# Shaping a minibinder against ATP synthase subunit delta

The surface this binder covers on ATP synthase subunit delta, from Bacillales, is built from helices and adjoining loops, with hydrophobic side chains lying among polar and charged ones. The binder is a helical protein of 64 residues.

Target sequence: MSSGVAKRYARALFEVAKERGLIEQIESELKDIVAAVESNQELGKILTHNQISIESKEQLLKDLFGAHVAAETLNFLSVLIDNGREHELGEIATAYVAMANEARGVADAVVTTAKPLGEEEVNELAAQFGKKVNKTLRVQTVVDPAILGGVVVRIGDRLYDGSIKRKLEQFAHQ

Starting binder sequence: PPERISRAAFVEAINAYIGIILEARALGFPDGSPEMERAREAARRVFRKIARADREERRRRRRR

A model of the two together, with the target as the first chain:
Amino acid sequence: MSSGVAKRYARALFEVAKERGLIEQIESELKDIVAAVESNQELGKILTHNQISIESKEQLLKDLFGAHVAAETLNFLSVLIDNGREHELGEIATAYVAMANEARGVADAVVTTAKPLGEEEVNELAAQFGKKVNKTLRVQTVVDPAILGGVVVRIGDRLYDGSIKRKLEQFAHQ
Amino acid sequence: PPERISRAAFVEAINAYIGIILEARALGFPDGSPEMERAREAARRVFRKIARADREERRRRRRR
């Protein structure tokens, strides 16, 4: 769960994004920034270093991200540095993504199968289950041979378990 | 808005940039010095080269 601080920052950014029609753009930009910080331990150390001036940290952000993100996103990163909240960036991005998903009627789904699915099969399952939950699904696939066959679909806290393993377990406990 | 590069290329470009800055700091160049500014310019150049190579590779794949 995101902290209350992270949610407040994410809400503030989301409201700016909504007002300016940039919700999806800023979402993508936040994901890229988080990926960069998570992949480079030294970037994170530089951003939190107490002997590096705020001005130098902000110039670094401009050099790294200025050509790839909206001015709103870059300004937001500067605010985080000004307030000593750069360590919250991951949780802020997570909260922002949840707000963006809510606004557009999108749900994340995990589809588990015993064998890999082709792209067309994934699209068909996304459409089918999207109709069931009245949302557009963004699908991640997982291969788990232990289910033996069939499909397990998780959408938020909902589980649709159509695996062969479950059917055999149900038969065994009749 | 410019064509976005792949996330993998973006991470590579960030790592290259940071490596150059860290080398300059290890040599003791202070923030704001001419030497540090030259290092930033070199780091920007490497960043842009990686980004351009990624965009050219993606264009070639779309033309197939």
């Amino acid at each position: 769960m995101s902290s209350g601080v992270a949610k407040r920052y994410a809400r503030a950014l989301f409201e700016v994004a909504k007002e300016r029609g940039l919700i999806e753009q800023i979402e993508s930009e936040l994901k890229d920034i988080v990926a960069a910080v998570e992949s480079n331990q030294e970037l994170g150390k530089i951003l939190t270093h107490n002997q590096i001036s705020i001005e130098s940290k902000e110039q670094l952000l401009k050099d790294l991200f200025g050509a790839h993100v909206a001015a709103e996103t870059l300004n937001f990163l500067s605010v985080l540095i000004d307030n000593g909240r750069e360590h919250e960036l991951g949780e802020i991005a997570t909260a922002y993504v949840a707000m963006a998903n809510e606004a557009r009627g999108v749900a994340d789904a995990v589809v588990t199968t015993a064998k890999p699915l082709g792209e067309e099969e994934v699209n068909e399952l996304a459409a089918q289950f999207g109709k069931k939950v009245n949302k557009t699904l963004r699908v991640q696939t997982v291969v788990d041979p232990a289910i033996l066959g069939g499909v397990v679909v998780r959408i938020g806290d909902r589980l649709y378990d159509g695996s062969i393993k479950r059917k055999l377990e149900q038969f065994a406990h009749q | 808005p410019p064509e976005r590069i792949s996330r993998a290329a973006f991470v590579e470009a960030i790592n290259a940039y940071i490596g150059i800055i860290l080398e300059a700091r290890a040599l003791g160049f202070p923030d704001g010095s001419p030497e540090m500014e030259r290092a930033r310019e070199a780091a920007r150049r490497v960043f842009r080269k990686i980004a351009r190579a990624d965009r050219e590779e993606r264009r070639r794949r779309r033309r197939r």

Nothing here has been measured: all structures and outcomes are computed predictions. Each step alters the best design so far, called the incumbent, and is judged against it. Residues belong to the binder unless labelled as the target's.

## Step 1: L22→Y

The change L22→Y, in helix 1, makes no appreciable difference in silico. Neither the starting design nor the variant can be placed reliably on the target, so there are no contacts to compare. L22 stays.

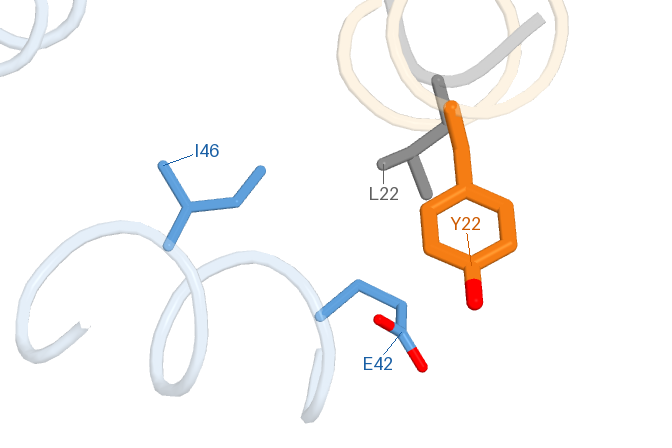
L22→Y beside target E42 and I46, with the old side chain gray, the new one orange and target residues blue. Dashes in these pictures mark polar contacts in a single prediction; the text counts only contacts that most of the models share.

## Step 2: F47→Y

In helix 2, F47→Y is predicted to boost binding greatly. The binder now takes up a well-defined position, with Y47 resting against target L64 and hydrogen-bonding to its backbone. Tyrosine differs from phenylalanine only by a hydroxyl, so this directional bond plausibly helps fix the binder's orientation. The variant becomes the incumbent.

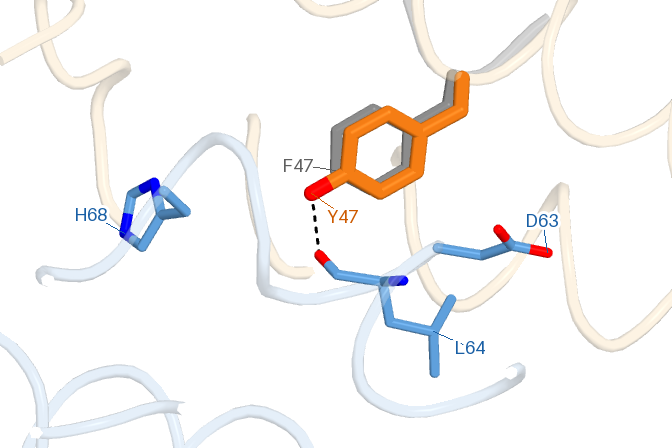
F47→Y with target D63, L64 and H68.

## Step 3: I14→T

The helix 1 variant I14→T underperforms in silico. Isoleucine lies against target L64 and F65, whereas threonine touches target A36 and L64, and nearby V11 picks up target A35. One likely cost is the placement of a hydroxyl among nonpolar side chains, which cannot replace the water it gives up. I14 is retained.

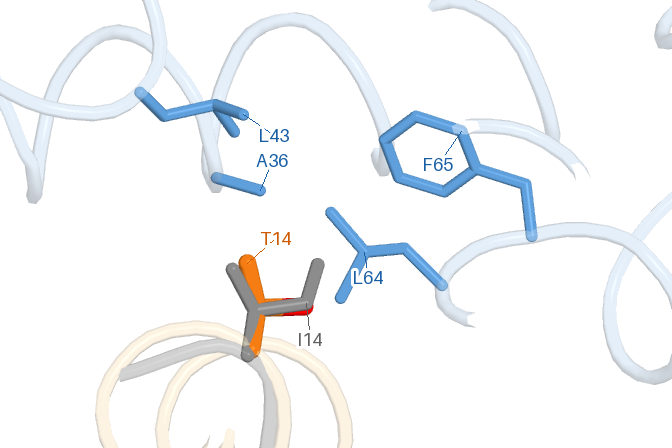
I14→T among target A36, L43, L64 and F65.

## Step 4: I5→Q

Making I5→Q in the loop before helix 1 is predicted to diminish binding. Either side chain merely grazes target H68, although R7 loses its contact with target K31 in the variant. The local contacts offer no clear explanation, and the change is dropped.

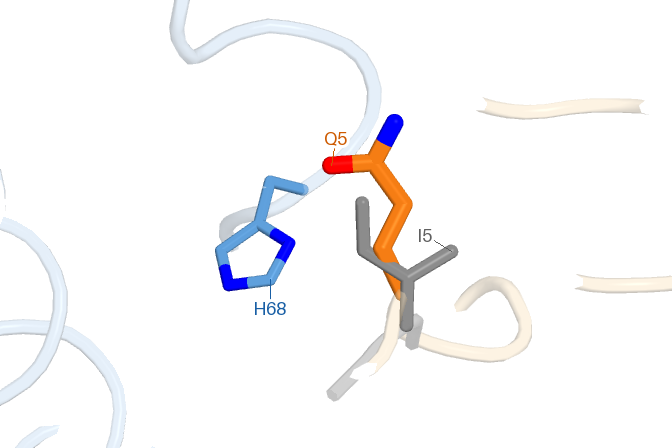
I5→Q next to target H68.

## Step 5: R7→S

R7→S, in helix 1, is predicted to be damaging. Arginine stretches along target K31, D32 and A35 and forms a salt bridge with that aspartate. Serine, short and neutral, scarcely reaches target D32. The loss of reach, charge or both probably accounts for the result, and R7 stays.

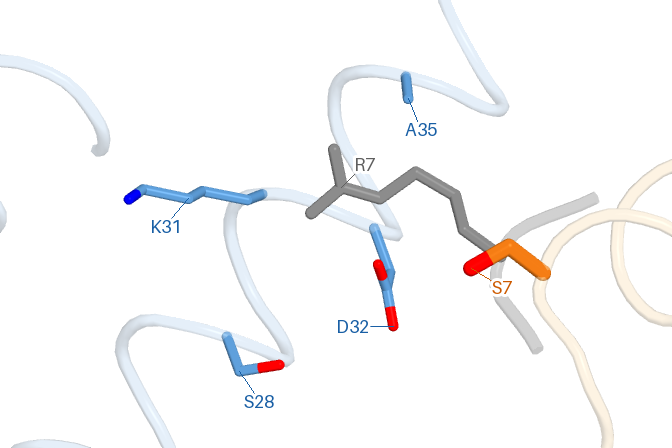
R7→S with target S28, K31, D32 and A35.

## Step 6: R7→N

With R7→N, the design underperforms by a wide margin in silico. The arginine's contacts around target D32 give way to a complex too uncertain to interpret. Asparagine can form hydrogen bonds, but its amide may sit too close to the backbone to be useful here. The incumbent stands.

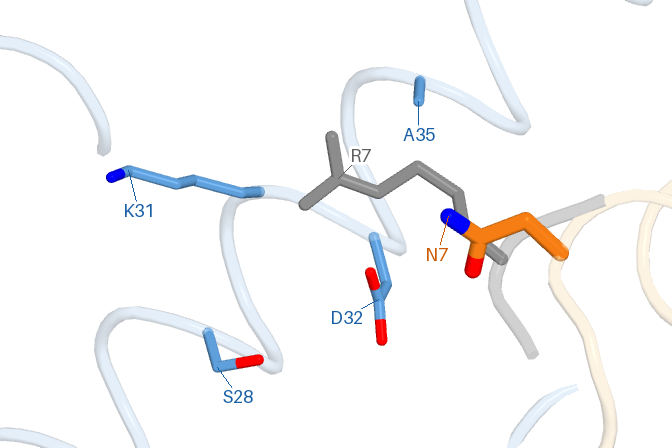
R7→N facing target S28, K31, D32 and A35.

## Step 7: R7→E and I18→Y

Together, the helix 1 changes R7→E and I18→Y are predicted to diminish binding sharply. In the incumbent, R7 pairs with target D32 and I18 leans on target L43 and I46; the variant has no dependable placement. Glutamate could repel the aspartate, and tyrosine could crowd the hydrophobic patch, but their effects cannot be separated. Neither is kept.

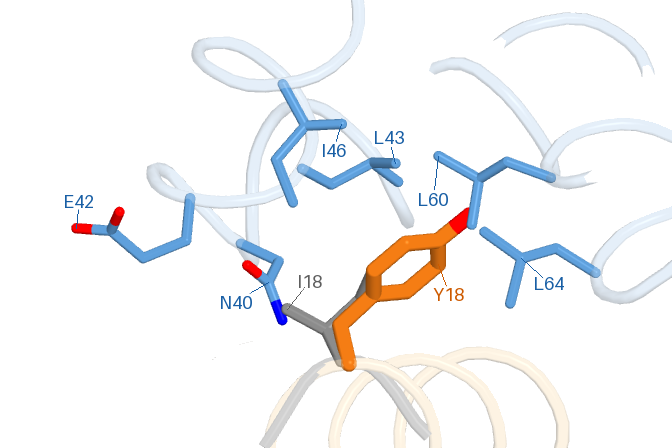
I18→Y, with the variant laid onto the earlier design's pose, near target N40, E42, L43, I46, L60 and L64.

## Step 8: R44→H

On helix 2, R44→H is predicted to be highly damaging. Arginine lies against target D63 and makes a salt bridge to it, while the histidine variant fails to settle convincingly on the target. Shorter and mostly uncharged at neutral pH, histidine is probably a poor substitute in that pairing. R44 remains.

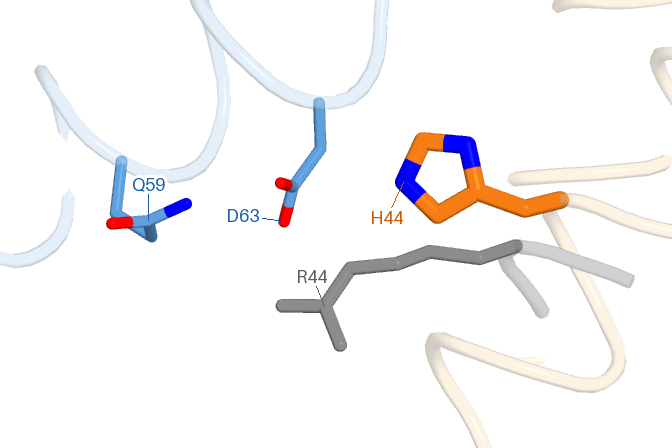
R44→H with target Q59 and D63.

## Step 9: Y47→I

The Y47→I variant underperforms the incumbent in silico. Isoleucine still touches target L64 but cannot hydrogen-bond to its backbone, and R7 slips away from target K31 and A35. Since phenylalanine also trails tyrosine, hydrophobic contact alone appears to do only part of the job. Y47 is kept.

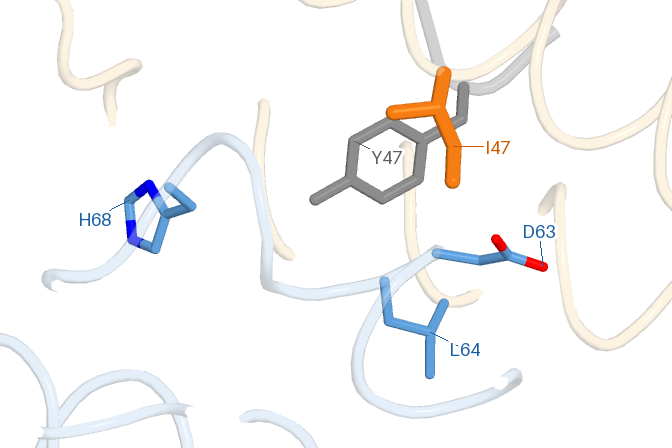
Y47→I beside target D63, L64 and H68.

## Step 10: R25→K

R25→K, late in helix 1, is predicted to be tolerated, with little effect either way. Arginine only brushes target I52, and lysine finds no lasting partner. I18 also loses touch with target I46, at no evident cost. Exchanging like charges at the rim seems to matter little, and the incumbent is unchanged.

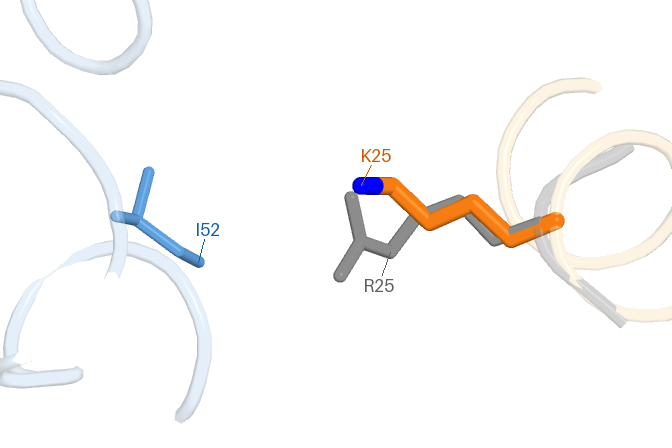
R25→K near target I52.

## Step 11: R44→S

Shortening the side chain with R44→S is predicted to diminish binding. Serine makes no sustained contact with the target, and R40 takes over the salt bridge to target D63. That substitute may soften the loss compared with histidine, but it apparently does not equal the original arrangement. The change is discarded.

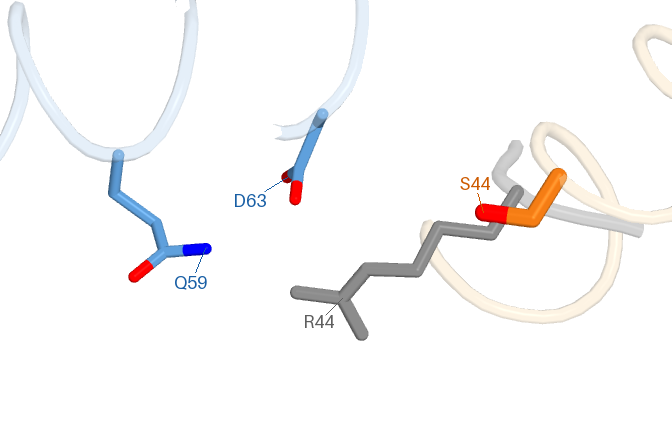
R44→S opposite target Q59 and D63.

## Step 12: I14→A

I14→A is predicted to be damaging. Where isoleucine meets target L64 and F65, alanine's methyl group hardly reaches the leucine. L22 gains contact with target I46, but R7 no longer nestles against target D32. Alanine probably leaves this hydrophobic site underfilled, and the incumbent holds.

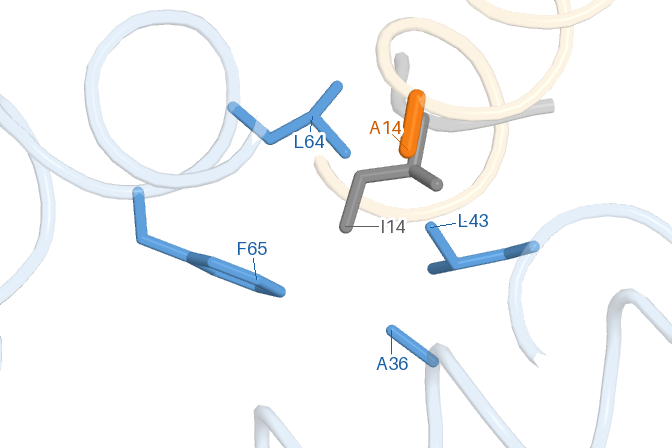
I14→A among target A36, L43, L64 and F65.

## Step 13: R7→P

A design carrying R7→P underperforms severely in silico. The arginine's salt bridge and its contacts along the target helix are gone, and no trustworthy binding mode emerges. Proline also lacks a backbone amide hydrogen and restricts the chain's geometry, which might disturb the start of helix 1. It is not adopted.

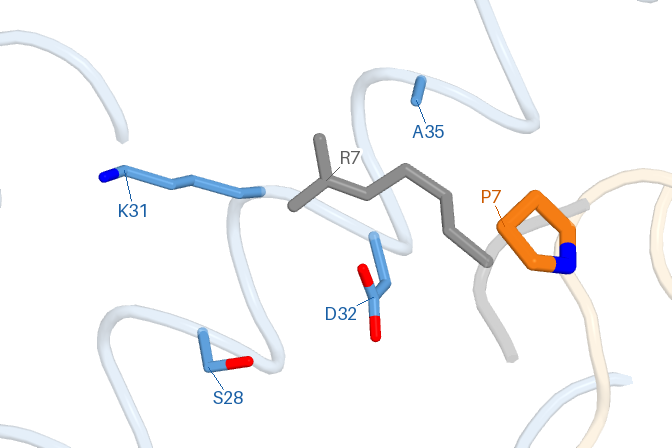
R7→P with target S28, K31, D32 and A35.

## Step 14: I14→V and A26→S

Combining I14→V and A26→S, both in helix 1, is predicted to be advantageous. Position 14 shifts from target L64 and F65 to target A36 and L64, and V11 gains target A35. Position 26 has no persistent contact before or after.

Valine touches the same residues as threonine in step 3, but with a methyl in place of the hydroxyl, which suggests that the site prefers a wholly nonpolar side chain. Still, neither change is tested alone, so the gain belongs to the pair. Both enter the incumbent.

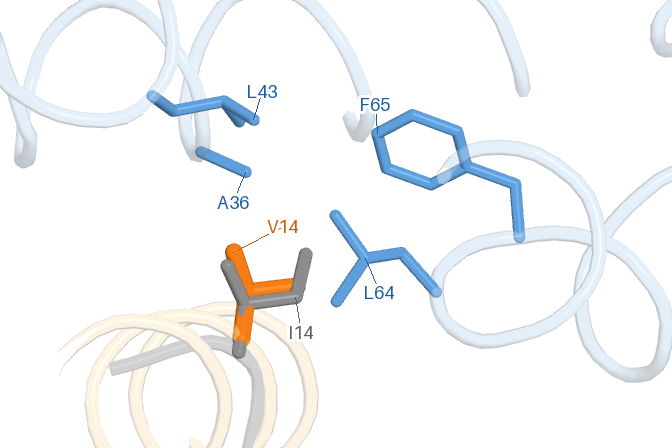
I14→V among target A36, L43, L64 and F65.

## Step 15: I18→Q and D31→Y

Pairing I18→Q in helix 1 with D31→Y in the following loop is predicted to diminish binding greatly. Glutamine keeps isoleucine's contacts with target N40 and L43 but loses target I46. D31 only skims target I52 and S56, whereas Y31 hydrogen-bonds to target E42 and lies against target I46, H49 and I52. Meanwhile V11 parts from target A36, and N15 from target N40.

New contacts at the edge may come at the expense of the fit along helix 1, or glutamine may be too polar for its surroundings. The cause is unresolved, and both changes are dropped.

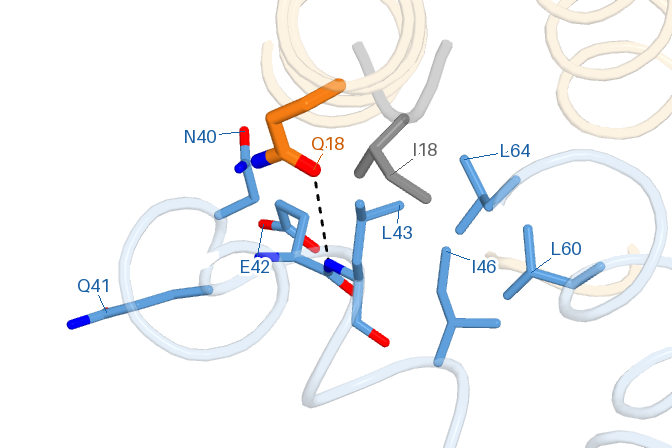
I18→Q with target N40, Q41, E42, L43, I46, L60 and L64.

## Step 16: R7→V

R7→V is predicted to be severely damaging. Without the arginine spanning target K31, D32 and A35, the binder's position again becomes uncertain. Valine is short, branches near the backbone and offers the aspartate no polar group, all of which could contribute. R7 is retained.

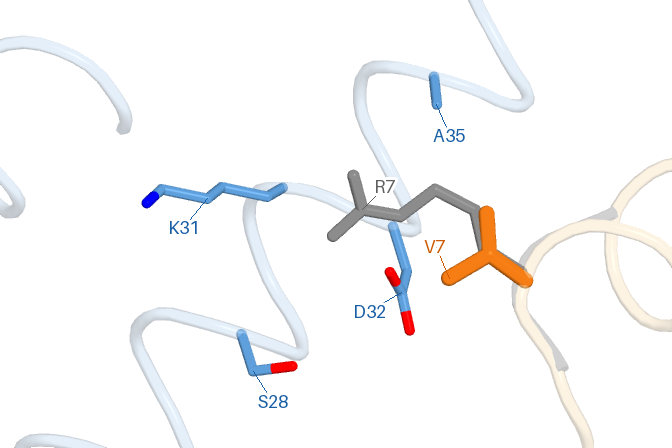
R7→V facing target S28, K31, D32 and A35.

## Step 17: R4→N and R44→Q

The variant with R4→N in the N-terminal loop and R44→Q in helix 2 underperforms heavily in silico. R4 hydrogen-bonds to target S28 and forms a salt bridge with target D32, while asparagine holds on to neither. Q44 trades the salt bridge to target D63 for a hydrogen bond to its backbone, and I18 loses target N40. Removing charge pairs on opposite sides of the interface is a plausible cause, though each change's share is unknown. The incumbent stands.

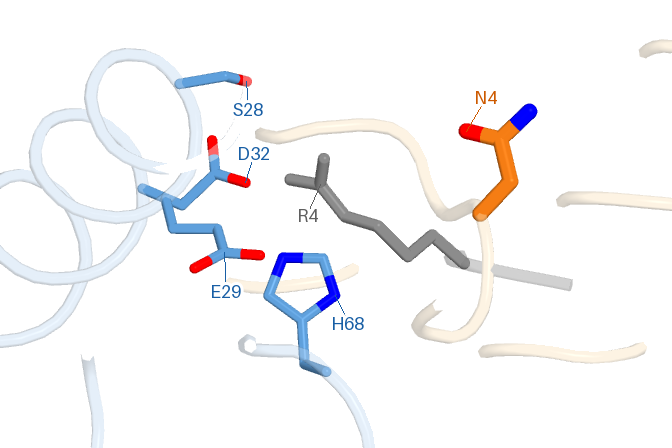
R4→N near target S28, E29, D32 and H68.

## Step 18: F10→M

With F10→M in helix 1, the design far outperforms the incumbent in silico. Methionine preserves phenylalanine's contacts with target D32, F65 and H68, giving up target A36. The N-terminal loop also changes partners: P2 settles against target H68 and V69, and E3 forms a backbone-to-backbone hydrogen bond with target A67. R4 releases target S28 and D32, and V11 leaves target A35.

A flexible, unbranched side chain may fit this spot better than a rigid ring and let the binder's loop lie along the target's. M10 is carried forward.

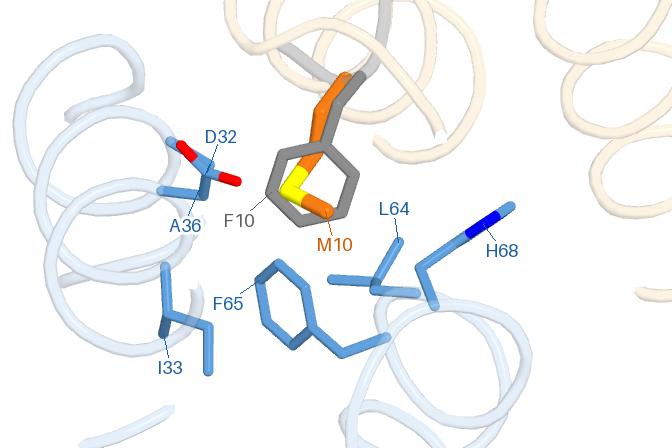
F10→M with target D32, I33, A36, L64, F65 and H68.

## Step 19: R7→Q

The change R7→Q is predicted to be tolerated, leaving the design about level with the incumbent. Glutamine loses target K31 but still lies along target D32 and A35, with a hydrogen bond to the aspartate replacing the salt bridge. A sufficiently long hydrogen-bond donor may therefore serve without a charge. However, the other changes at this position precede M10, which could make the design more forgiving. With no gain, R7 stays.

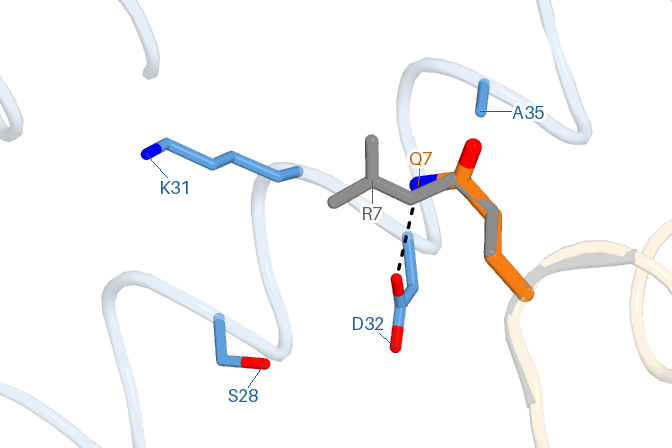
R7→Q beside target S28, K31, D32 and A35.

## The resulting design

The best design is the incumbent from step 18, carrying F10→M, I14→V, A26→S and F47→Y. It far outperforms the start in silico, and its interface is predicted with confidence.

Final binder sequence: PPERISRAAMVEAVNAYIGIILEARSLGFPDGSPEMERAREAARRVYRKIARADREERRRRRRR

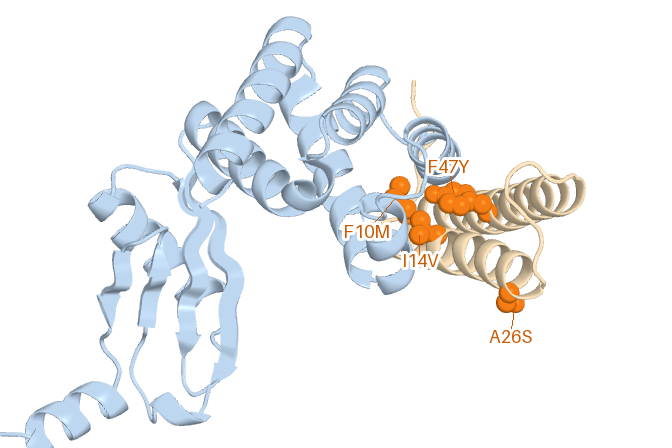
The whole final complex, with the target pale blue, the binder pale orange and side chains that differ from the start as orange spheres.

## What this target wants from a binder

The predictions favor a nonpolar face on helix 1. Flexible M10 meets target F65 and H68; V14, adopted alongside S26, touches target A36, L64 and F65 in the final model; and I18 rests on target N40 and L43. On helix 2, they favor tyrosine at position 47, which both covers target L64 and bonds to its backbone.

Around this center, the preference is for long polar side chains that reach the target's aspartates: arginine at 44 for target D63, and arginine or, in the final background, glutamine at 7 for target D32. The modelled interface also includes hydrogen bonds from N15 to target N40 and from Y17 to target D63, with P2 and E3 lying along the target's A67–V69 loop, although none of these binder positions is varied.

The predictions disfavor short side chains or proline at 7, alanine or threonine at 14, histidine or serine at 44, glutamine at 5 and loss of the hydroxyl at 47. Glutamate at 7 and tyrosine or glutamine at 18 also call for caution, though each is seen only together with another change.